# Minibinder mutations against a DUF4440 domain-containing protein

The binder covers a surface formed by helix, strand and loop residues of a DUF4440 domain-containing protein from Gammaproteobacteria. Aliphatic and aromatic side chains lie there among acidic and amide groups. All structures and binding effects described here come from computation, and none has been measured.

Target sequence: MSRIYTWVCCFVALMPGWAAAQPVVGAATPIEAVQRFHEALKSSDPETAILQLAPDLVVFETGFAEAHPRAYADNNLALDLAFAVVTDRRIVEQVERVEDKIAWGLTRSELTSKPGTDPIALRQTETMILRQYADGWKIAHIHWSAHPFERD

Starting binder, 93 residues: NNEERIQRAFQIIKLLMILVASQPDSDEPIEILEEMRRLLIKKEFDEAEEILESVVGGDPELMKIFVKDENDKEVKKLLKKLLKVVRKVKEDD

Co-folded model of the target and the binder:
């Protein structure tokens, strides 16, 4: 009798539904947070993109700023999602530095339009500053700058 | 479909912001593009079209805010394209 209950408890504990209820694990490394953010943009997944952002996020772009992740989410995120979906982002150079609970990522990339879409060709620089929180690394600052180039 | 057209409008606005931000006196054209973004997010297509019609075909001083060098045809071309896209979104709304 008691051994039958033990087997039932083990089967219930191994059910896929309970495993799927575990909390989402935050990014284990700073570069993973950056990668998750860009993959979320490319996949048109605003919720996952926002999850990578720190509560004190500030975005600078070409001398303009959005302070707070809500401001970014309500404004520029729509543009960044639309842009990422139609561009191929080729990383030209990327470096990461980690010092204690602060990290920074420096990326140079080229954004080019996919075939069949309006032409885009941009050289982009990206600086991200990240902080480590109890639940993972989050992006606290983004600085974007870009200029067009002529495609061959 | 209108979802794809709105996404195309966002792409054009983003590209315009990048091109315009490097010009002198870019505060006003950026503010107009930010208002366009807000209007499209809120699906206020009548007002979005009205602003673009003023810039593209209405007030030549508004076009000069966006295009400082008369030989720079890319910004003007993108503004005309944005107006065309917004008109189609409005028609099918």
């Amino acid at each position: 009798m008691s051994r039958i209950y033990t087997w039932v408890c083990c089967f219930v504990a191994l059910m896929p539904g309970w495993a799927a209820a575990q909390p989402v694990v935050g990014a284990a490394t700073p570069i993973e947070a950056v990668q998750r953010f860009h993959e979320a943009l490319k996949s048109s997944d605003p919720e996952t993109a926002i999850l990578q952002l720190a509560p004190d996020l500030v975005v600078f772009e070409t001398g303009f700023a959005e302070a707070h992740p809500r401001a970014y989410a309500d404004n520029n995120l729509a543009l960044d999602l639309a842009f990422a979906v139609v561009t191929d982002r080729r990383i030209v150079e990327q470096v990461e530095r980690v010092e204690d609970k602060i990290a920074w990522g420096l990326t140079r990339s080229e954004l080019t339009s996919k075939p069949g879409t309006d032409p885009i060709a941009l050289r982009q620089t990206e600086t991200m500053i990240l902080r480590q929180y109890a639940d993972g690394w989050k992006i606290a600052h983004i600085h974007w700058s870009a200029h067009p180039f002529e495609r061959d | 479909n209108n979802e794809e057209r709105i996404q195309r409008a966002f792409q054009i606005i983003k590209l315009l912001m990048i091109l315009v931000a490097s010009q002198p006196d870019s505060d006003e054209p950026i503010e107009i593009l930010e208002e366009m973004r807000r209007l499209l997010i809120k699906k206020e297509f009548d007002e979005a079209e009205e602003i673009l019609e003023s810039v593209v075909g209405g007030d030549p001083e508004l076009m000069k805010i966006f295009v400082k060098d008369e030989n720079d045809k890319e910004v003007k071309k993108l503004l005309k394209k944005l107006l065309k896209v917004v008109r189609k979104v409005k028609e099918d709304d």

Binder helix 1 initially runs across target Leu79, Ala82, Phe83 and Leu122, while helix 2 meets target Phe64, Asn75, Asn76 and Ala78. All mutations are in the binder. Each design is made from and compared with the parent sequence, meaning the best one so far.

## 1. Positions 14 and 30

Mutating lysine 14 to arginine and isoleucine 30 to leucine gives a large predicted loss in binding. Arg14, in helix 1, retains the salt bridges to target Glu61 and Asp80 and the contacts with Leu79 and Phe83. In helix 2, Leu30 still meets target Phe64, now joined by binder Glu34. These contacts do not explain the loss.

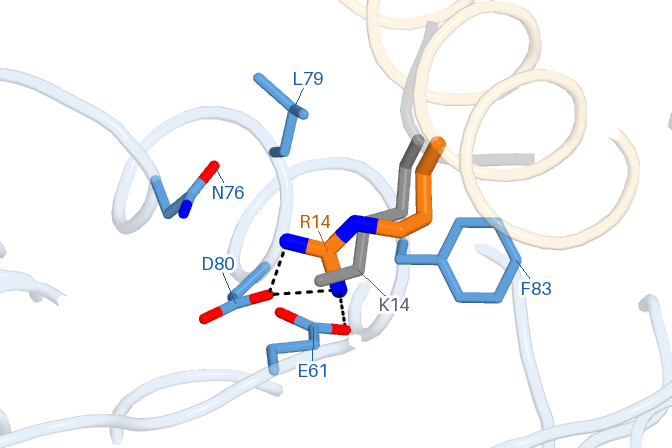
Lysine 14 to arginine near target Glu61 and Asp80, with the old side chain gray, the new one orange and target residues blue. In every panel, a dashed line is a polar contact in that particular model; the discussion ignores those that don't recur across predictions.

## 2. Positions 17 and 19

Changing methionine 17 to isoleucine and leucine 19 to valine is predicted to impair binding. These helix 1 residues originally rest against target Leu79 and Pro148, respectively, and their replacements only graze them. Binder Arg37 gains a hydrogen bond to target Asn75, while binder Ile41 leaves Ala78. The shorter side chains probably lack reach, though neither mutation is tested alone.

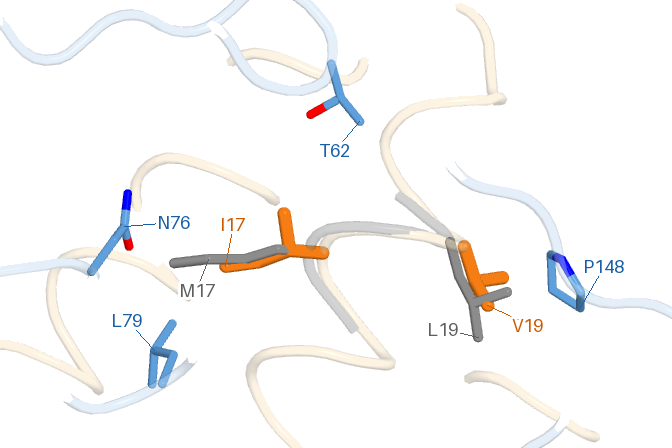
Methionine 17 to isoleucine and leucine 19 to valine, with target Leu79 and Pro148.

## 3. Position 15

Leucine 15 to glutamate is predicted to impair binding severely. Leu15 lies against target Leu122, whereas the mutant cannot be placed reliably on the target. A carboxylate is plausibly costly to bury beside this nonpolar patch.

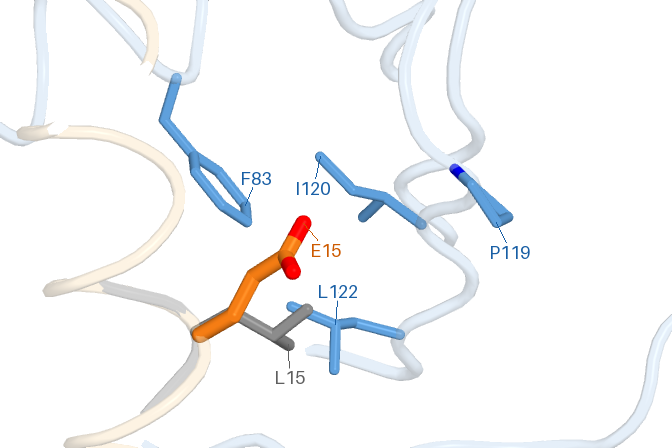
Leucine 15 to glutamate, overlaid on the parent's pose near target Phe83, Ile120 and Leu122.

## 4. Position 10

A large predicted loss follows from phenylalanine 10 to lysine. The helix 1 ring covers target Ala78, Leu79 and Ala82, and the mutant's binding position is uncertain. This parent sequence may depend on that nonpolar coverage.

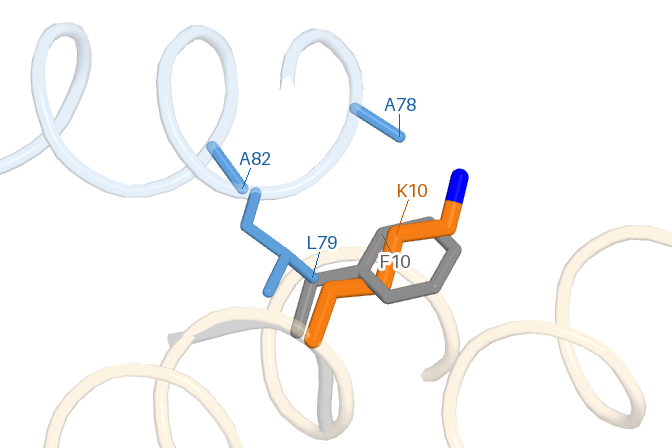
Phenylalanine 10 to lysine, overlaid on the parent's pose near target Ala78, Leu79 and Ala82.

## 5. Position 10

Phenylalanine 10 to asparagine also produces a large predicted loss. Asn10 touches target Leu79 but neither Ala78 nor Ala82. Binder Arg37 loses its hydrogen bond to target Asn76, and binder Ile41 leaves Ala78. In this background, a short polar side chain appears to loosen the hold on the target helix.

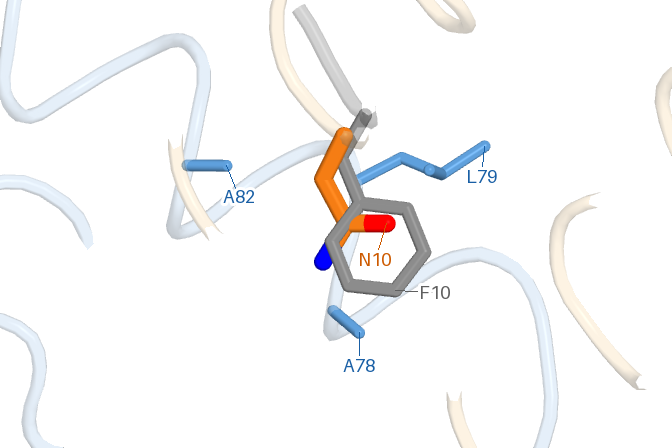
Phenylalanine 10 to asparagine beside target Ala78, Leu79 and Ala82.

## 6. Position 37

Arginine 37 to methionine is predicted to impair binding greatly. Met37, in helix 2, keeps the contacts with target Asn75, Asn76 and Leu79 but forms no hydrogen bond to Asn76. Binder Gln11 also loses its hydrogen bond to the backbone of target Ala82. A nonpolar side chain may be a poor neighbor for the asparagine amides.

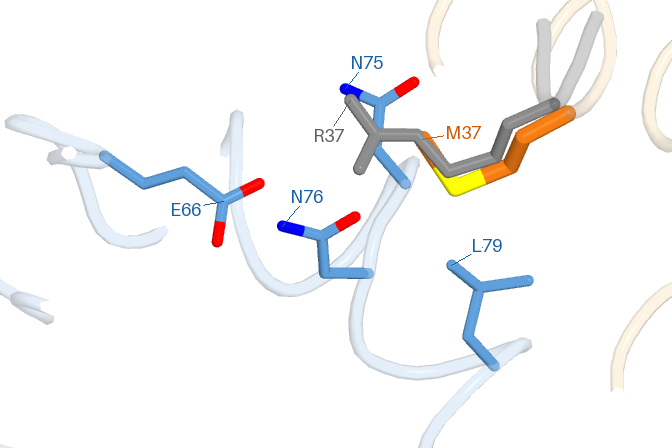
Arginine 37 to methionine beside target Asn75, Asn76 and Leu79.

## 7. Positions 11 and 37

Together, glutamine 11 to alanine and arginine 37 to glutamine leave predicted binding about the same. Ala11, in helix 1, remains against target Ala82 and Phe83, without the backbone hydrogen bond or the Val86 contact. Gln37 hydrogen-bonds to the backbone of target Asn75 instead of to Asn76. The mutations could each be neutral or could offset one another.

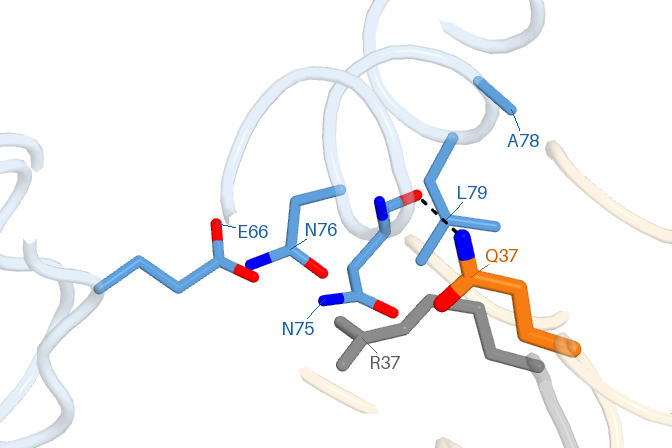
Arginine 37 to glutamine near target Asn75, Asn76 and Leu79.

## 8. Position 11

Glutamine 11 to alanine alone yields a predicted gain. Ala11 again keeps target Ala82 and Phe83 while giving up Val86 and the hydrogen bond. Binder Phe10 also leaves target Ala82, and binder Ile41 leaves Ala78. Lost contacts do not explain a gain, but alanine favors helices and may fit more easily here. The comparison suggests that Gln37 canceled this benefit in design 7. This design becomes the parent sequence.

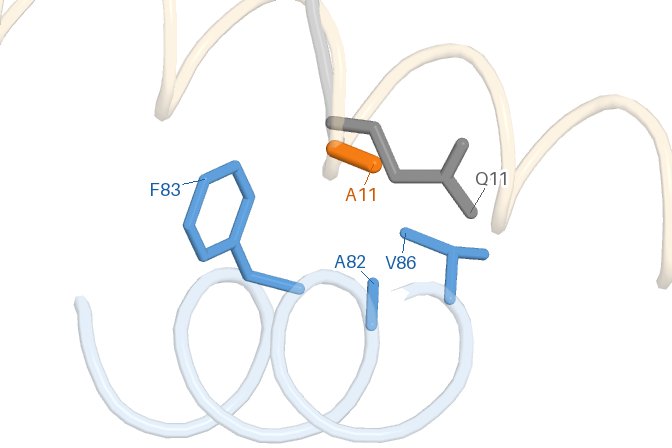
Glutamine 11 to alanine facing target Ala82, Phe83 and Val86.

## 9. Positions 18 and 26

Combining isoleucine 18 to alanine with serine 26 to methionine causes a large predicted loss. Ile18, in helix 1, spans target Leu122 and Ala146, but Ala18 reaches only Leu122. In helix 2, Met26 merely brushes target Phe64, as serine does. A gap at position 18 is a plausible cause, although Met26 may contribute.

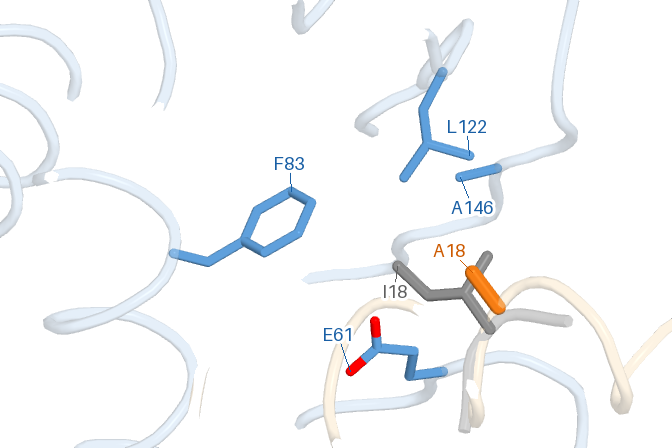
Isoleucine 18 to alanine near target Leu122 and Ala146.

## 10. Position 37

Predicted binding is essentially unchanged by arginine 37 to aspartate. Asp37 retains target Leu79 but loses the Asn75 contact and the Asn76 hydrogen bond, while binder Ile41 regains Ala78. Neither positive charge nor that bond appears essential in this parent sequence, which stays in place.

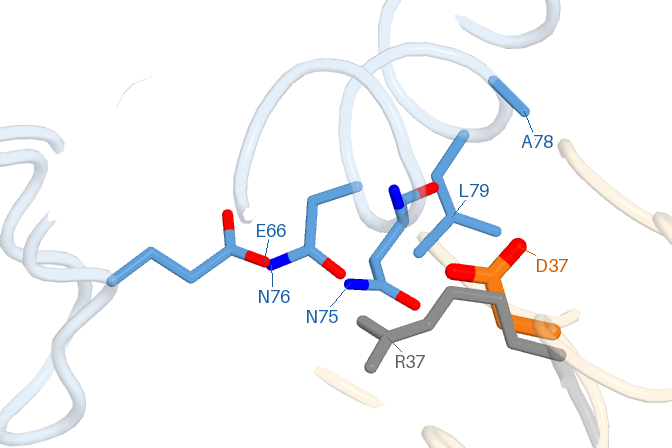
Arginine 37 to aspartate near target Asn75, Asn76 and Leu79.

## 11. Positions 26 and 27

Serine 26 to leucine with aspartate 27 to leucine is predicted to impair binding sharply. Both original helix 2 residues skim target Phe64. Leu27 does no more, and Leu26 has no consistent partner. The added nonpolar surface finds little to cover, but these marginal contacts leave the size of the loss unexplained.

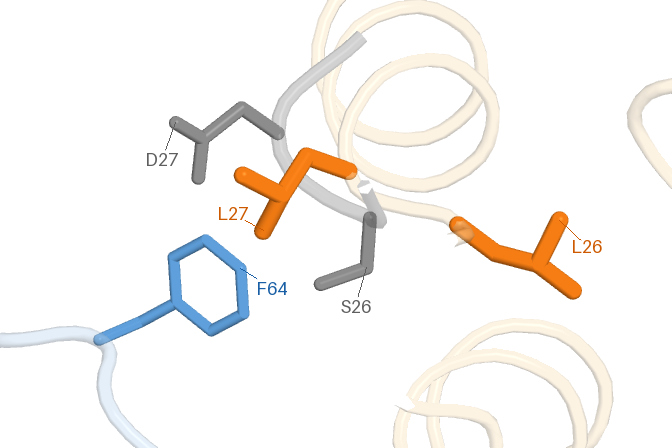
Serine 26 to leucine and aspartate 27 to leucine near target Phe64.

## 12. Positions 11 and 14

Alanine 11 to leucine plus lysine 14 to arginine results in a large predicted loss. In the parent, both residues touch target Phe83, and Lys14 pairs with Glu61 and Asp80. No dependable bound arrangement emerges for the mutant. Either larger side chain could crowd the site. Arg14 also occurs in design 1, which casts suspicion on it without isolating its effect.

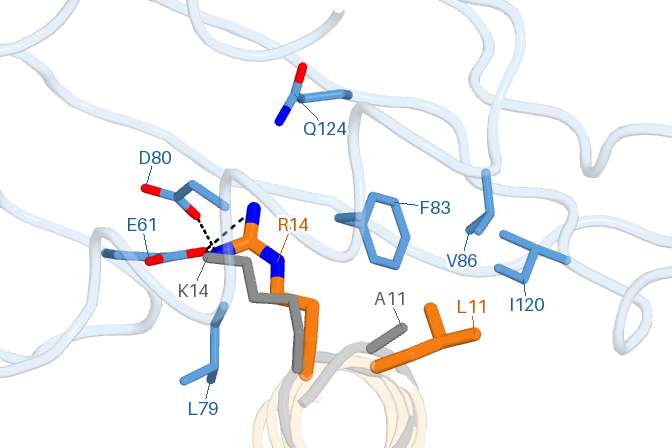
Alanine 11 to leucine and lysine 14 to arginine near target Glu61, Asp80 and Phe83.

## 13. Position 18

Isoleucine 18 to leucine is predicted to impair binding. Firm contact with target Leu122 and Ala146 gives way to glancing contact with Glu61, Thr62, Phe83 and Leu122. Because the two side chains are isomers, the site appears sensitive to shape as well as size.

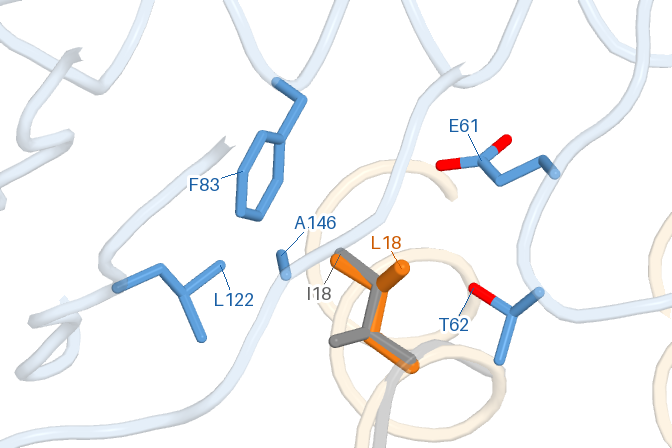
Isoleucine 18 to leucine among target Glu61, Phe83, Leu122 and Ala146.

## 14. Position 15

Leucine 15 to phenylalanine makes little difference to predicted binding. The ring keeps target Leu122 and extends to Phe83 and Ile120. This patch seems to accommodate an aromatic group without rewarding the extra contact, and the parent sequence is retained.

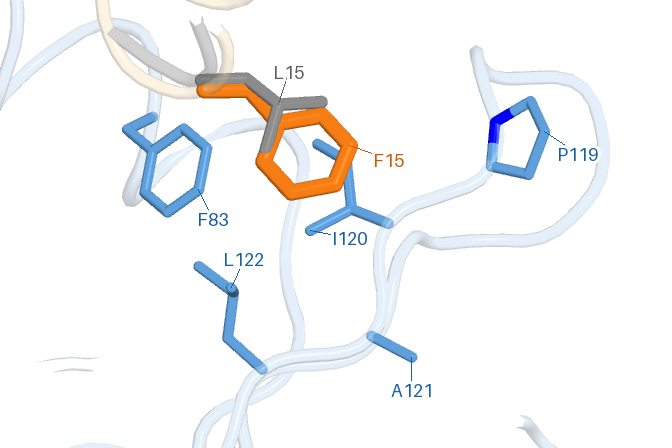
Leucine 15 to phenylalanine beside target Phe83, Ile120 and Leu122.

## 15. Positions 12 and 27

A predicted loss accompanies isoleucine 12 to tyrosine and aspartate 27 to methionine. Ile12, in helix 1, scarcely reaches target Asp118, whereas Tyr12 lies against it and forms a hydrogen bond. However, binder Arg8 loses its salt bridge to Asp118, and Met27 lacks the faint contact with target Phe64. The exchange at Asp118 may be unfavorable, but the two mutations are not separated.

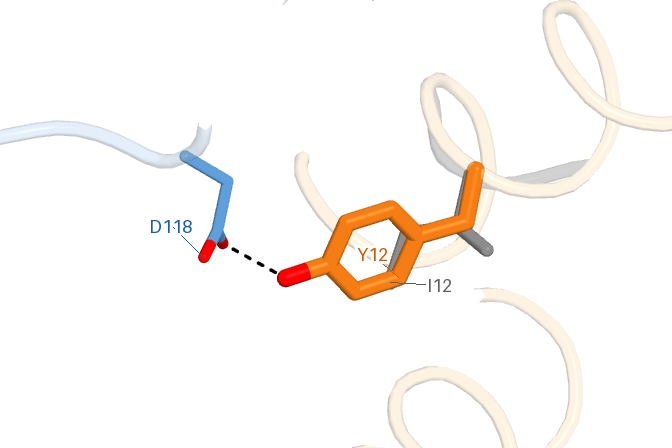
Isoleucine 12 to tyrosine beside target Asp118.

## 16. Positions 10 and 26

Phenylalanine 10 to lysine with serine 26 to proline is predicted to improve binding. Lys10 keeps target Leu79 but not Ala78, which binder Ile41 now contacts. Pro26 settles against target Phe64, which serine only skims, and proline rings often pair well with aromatic faces. Lys10 alone gives a large predicted loss in design 4, so Pro26, the inherited Ala11 or both may change its effect. Both mutations enter the parent sequence.

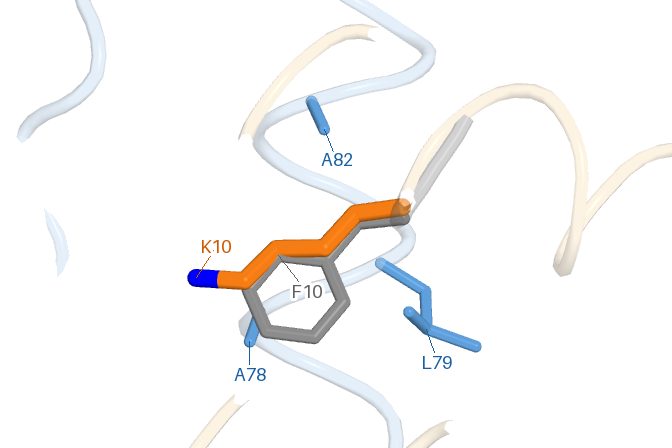
Phenylalanine 10 to lysine near target Ala78, Leu79 and Ala82.

## 17. Positions 19 and 37

With leucine 19 to tyrosine and arginine 37 to serine, predicted binding holds roughly level. Tyr19 preserves the contact with target Pro148, while Ser37 keeps Leu79 and loses Asn75 and Asn76. Binder Leu15 and Ala21 newly touch target Phe83 and Thr62, respectively, which may compensate. Neither mutation is carried forward.

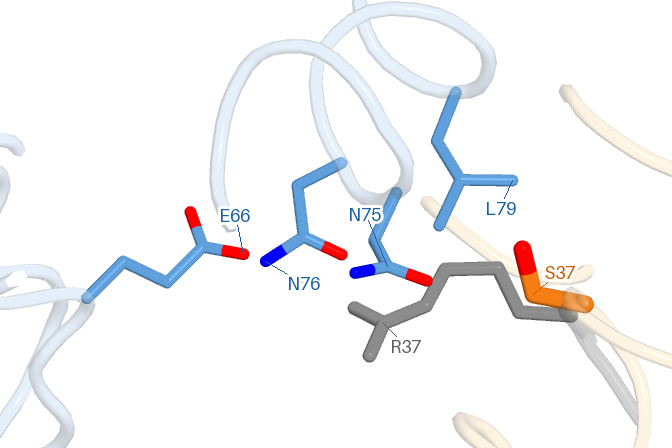
Arginine 37 to serine near target Asn75, Asn76 and Leu79.

## 18. Positions 15 and 21

Leucine 15 to histidine and alanine 21 to arginine deliver a predicted gain. His15 trades target Leu122 for Phe83 and Ile120. Arg21, in helix 1, keeps alanine's contact with target Phe64, reaches Thr62 and forms a salt bridge with Glu61. That charge pairing is a plausible source of the gain, though neither mutation is isolated. Both are retained.

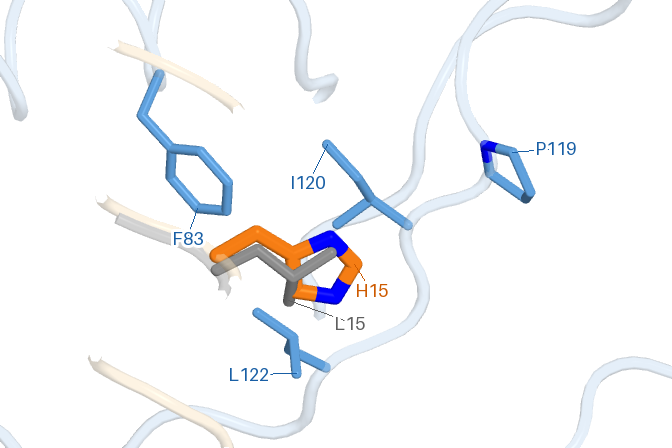
Leucine 15 to histidine near target Phe83, Ile120 and Leu122.

## Final sequence and preferences of the target

Design 18 is the best overall, with a confidently modeled interface and a large predicted gain over the start. It carries Lys10, Ala11, His15, Arg21 and Pro26.

Final binder: NNEERIQRAKAIIKHLMILVRSQPDPDEPIEILEEMRRLLIKKEFDEAEEILESVVGGDPELMKIFVKDENDKEVKKLLKKLLKVVRKVKEDD

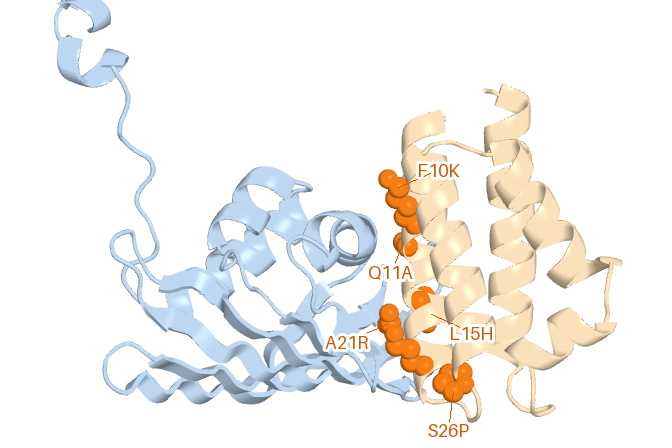
The final complex, with the target pale blue, the binder pale orange and side chains that differ from the start as orange spheres.

Binder helix 1 carries most of the interface. The predictions favor a small alanine at position 11 against target Ala82 and Phe83, and the shape of isoleucine at 18 against Leu122 and Ala146. They also support keeping the reach of binder Met17 and Leu19 toward target Leu79 and Pro148. Around this nonpolar center, the favored design sets positive charges against target acids: Lys14 with Glu61 and Asp80, Arg21 with Glu61, and Arg8 with Asp118. Position 15 accepts leucine, phenylalanine or, alongside Arg21, histidine.

In helix 2, the predictions favor Pro26, introduced with Lys10, and the original Ile30 against target Phe64. Position 37, beside the target asparagines, tolerates several polar side chains when Ala11 is present.

The predictions argue against glutamate at 15, leucine at 18, methionine at 37, and replacing Phe10 with lysine or asparagine alone in the starting sequence. They also disfavor every design with arginine at 14 or with leucine or methionine at 26 or 27, although those mutations appear only in combinations.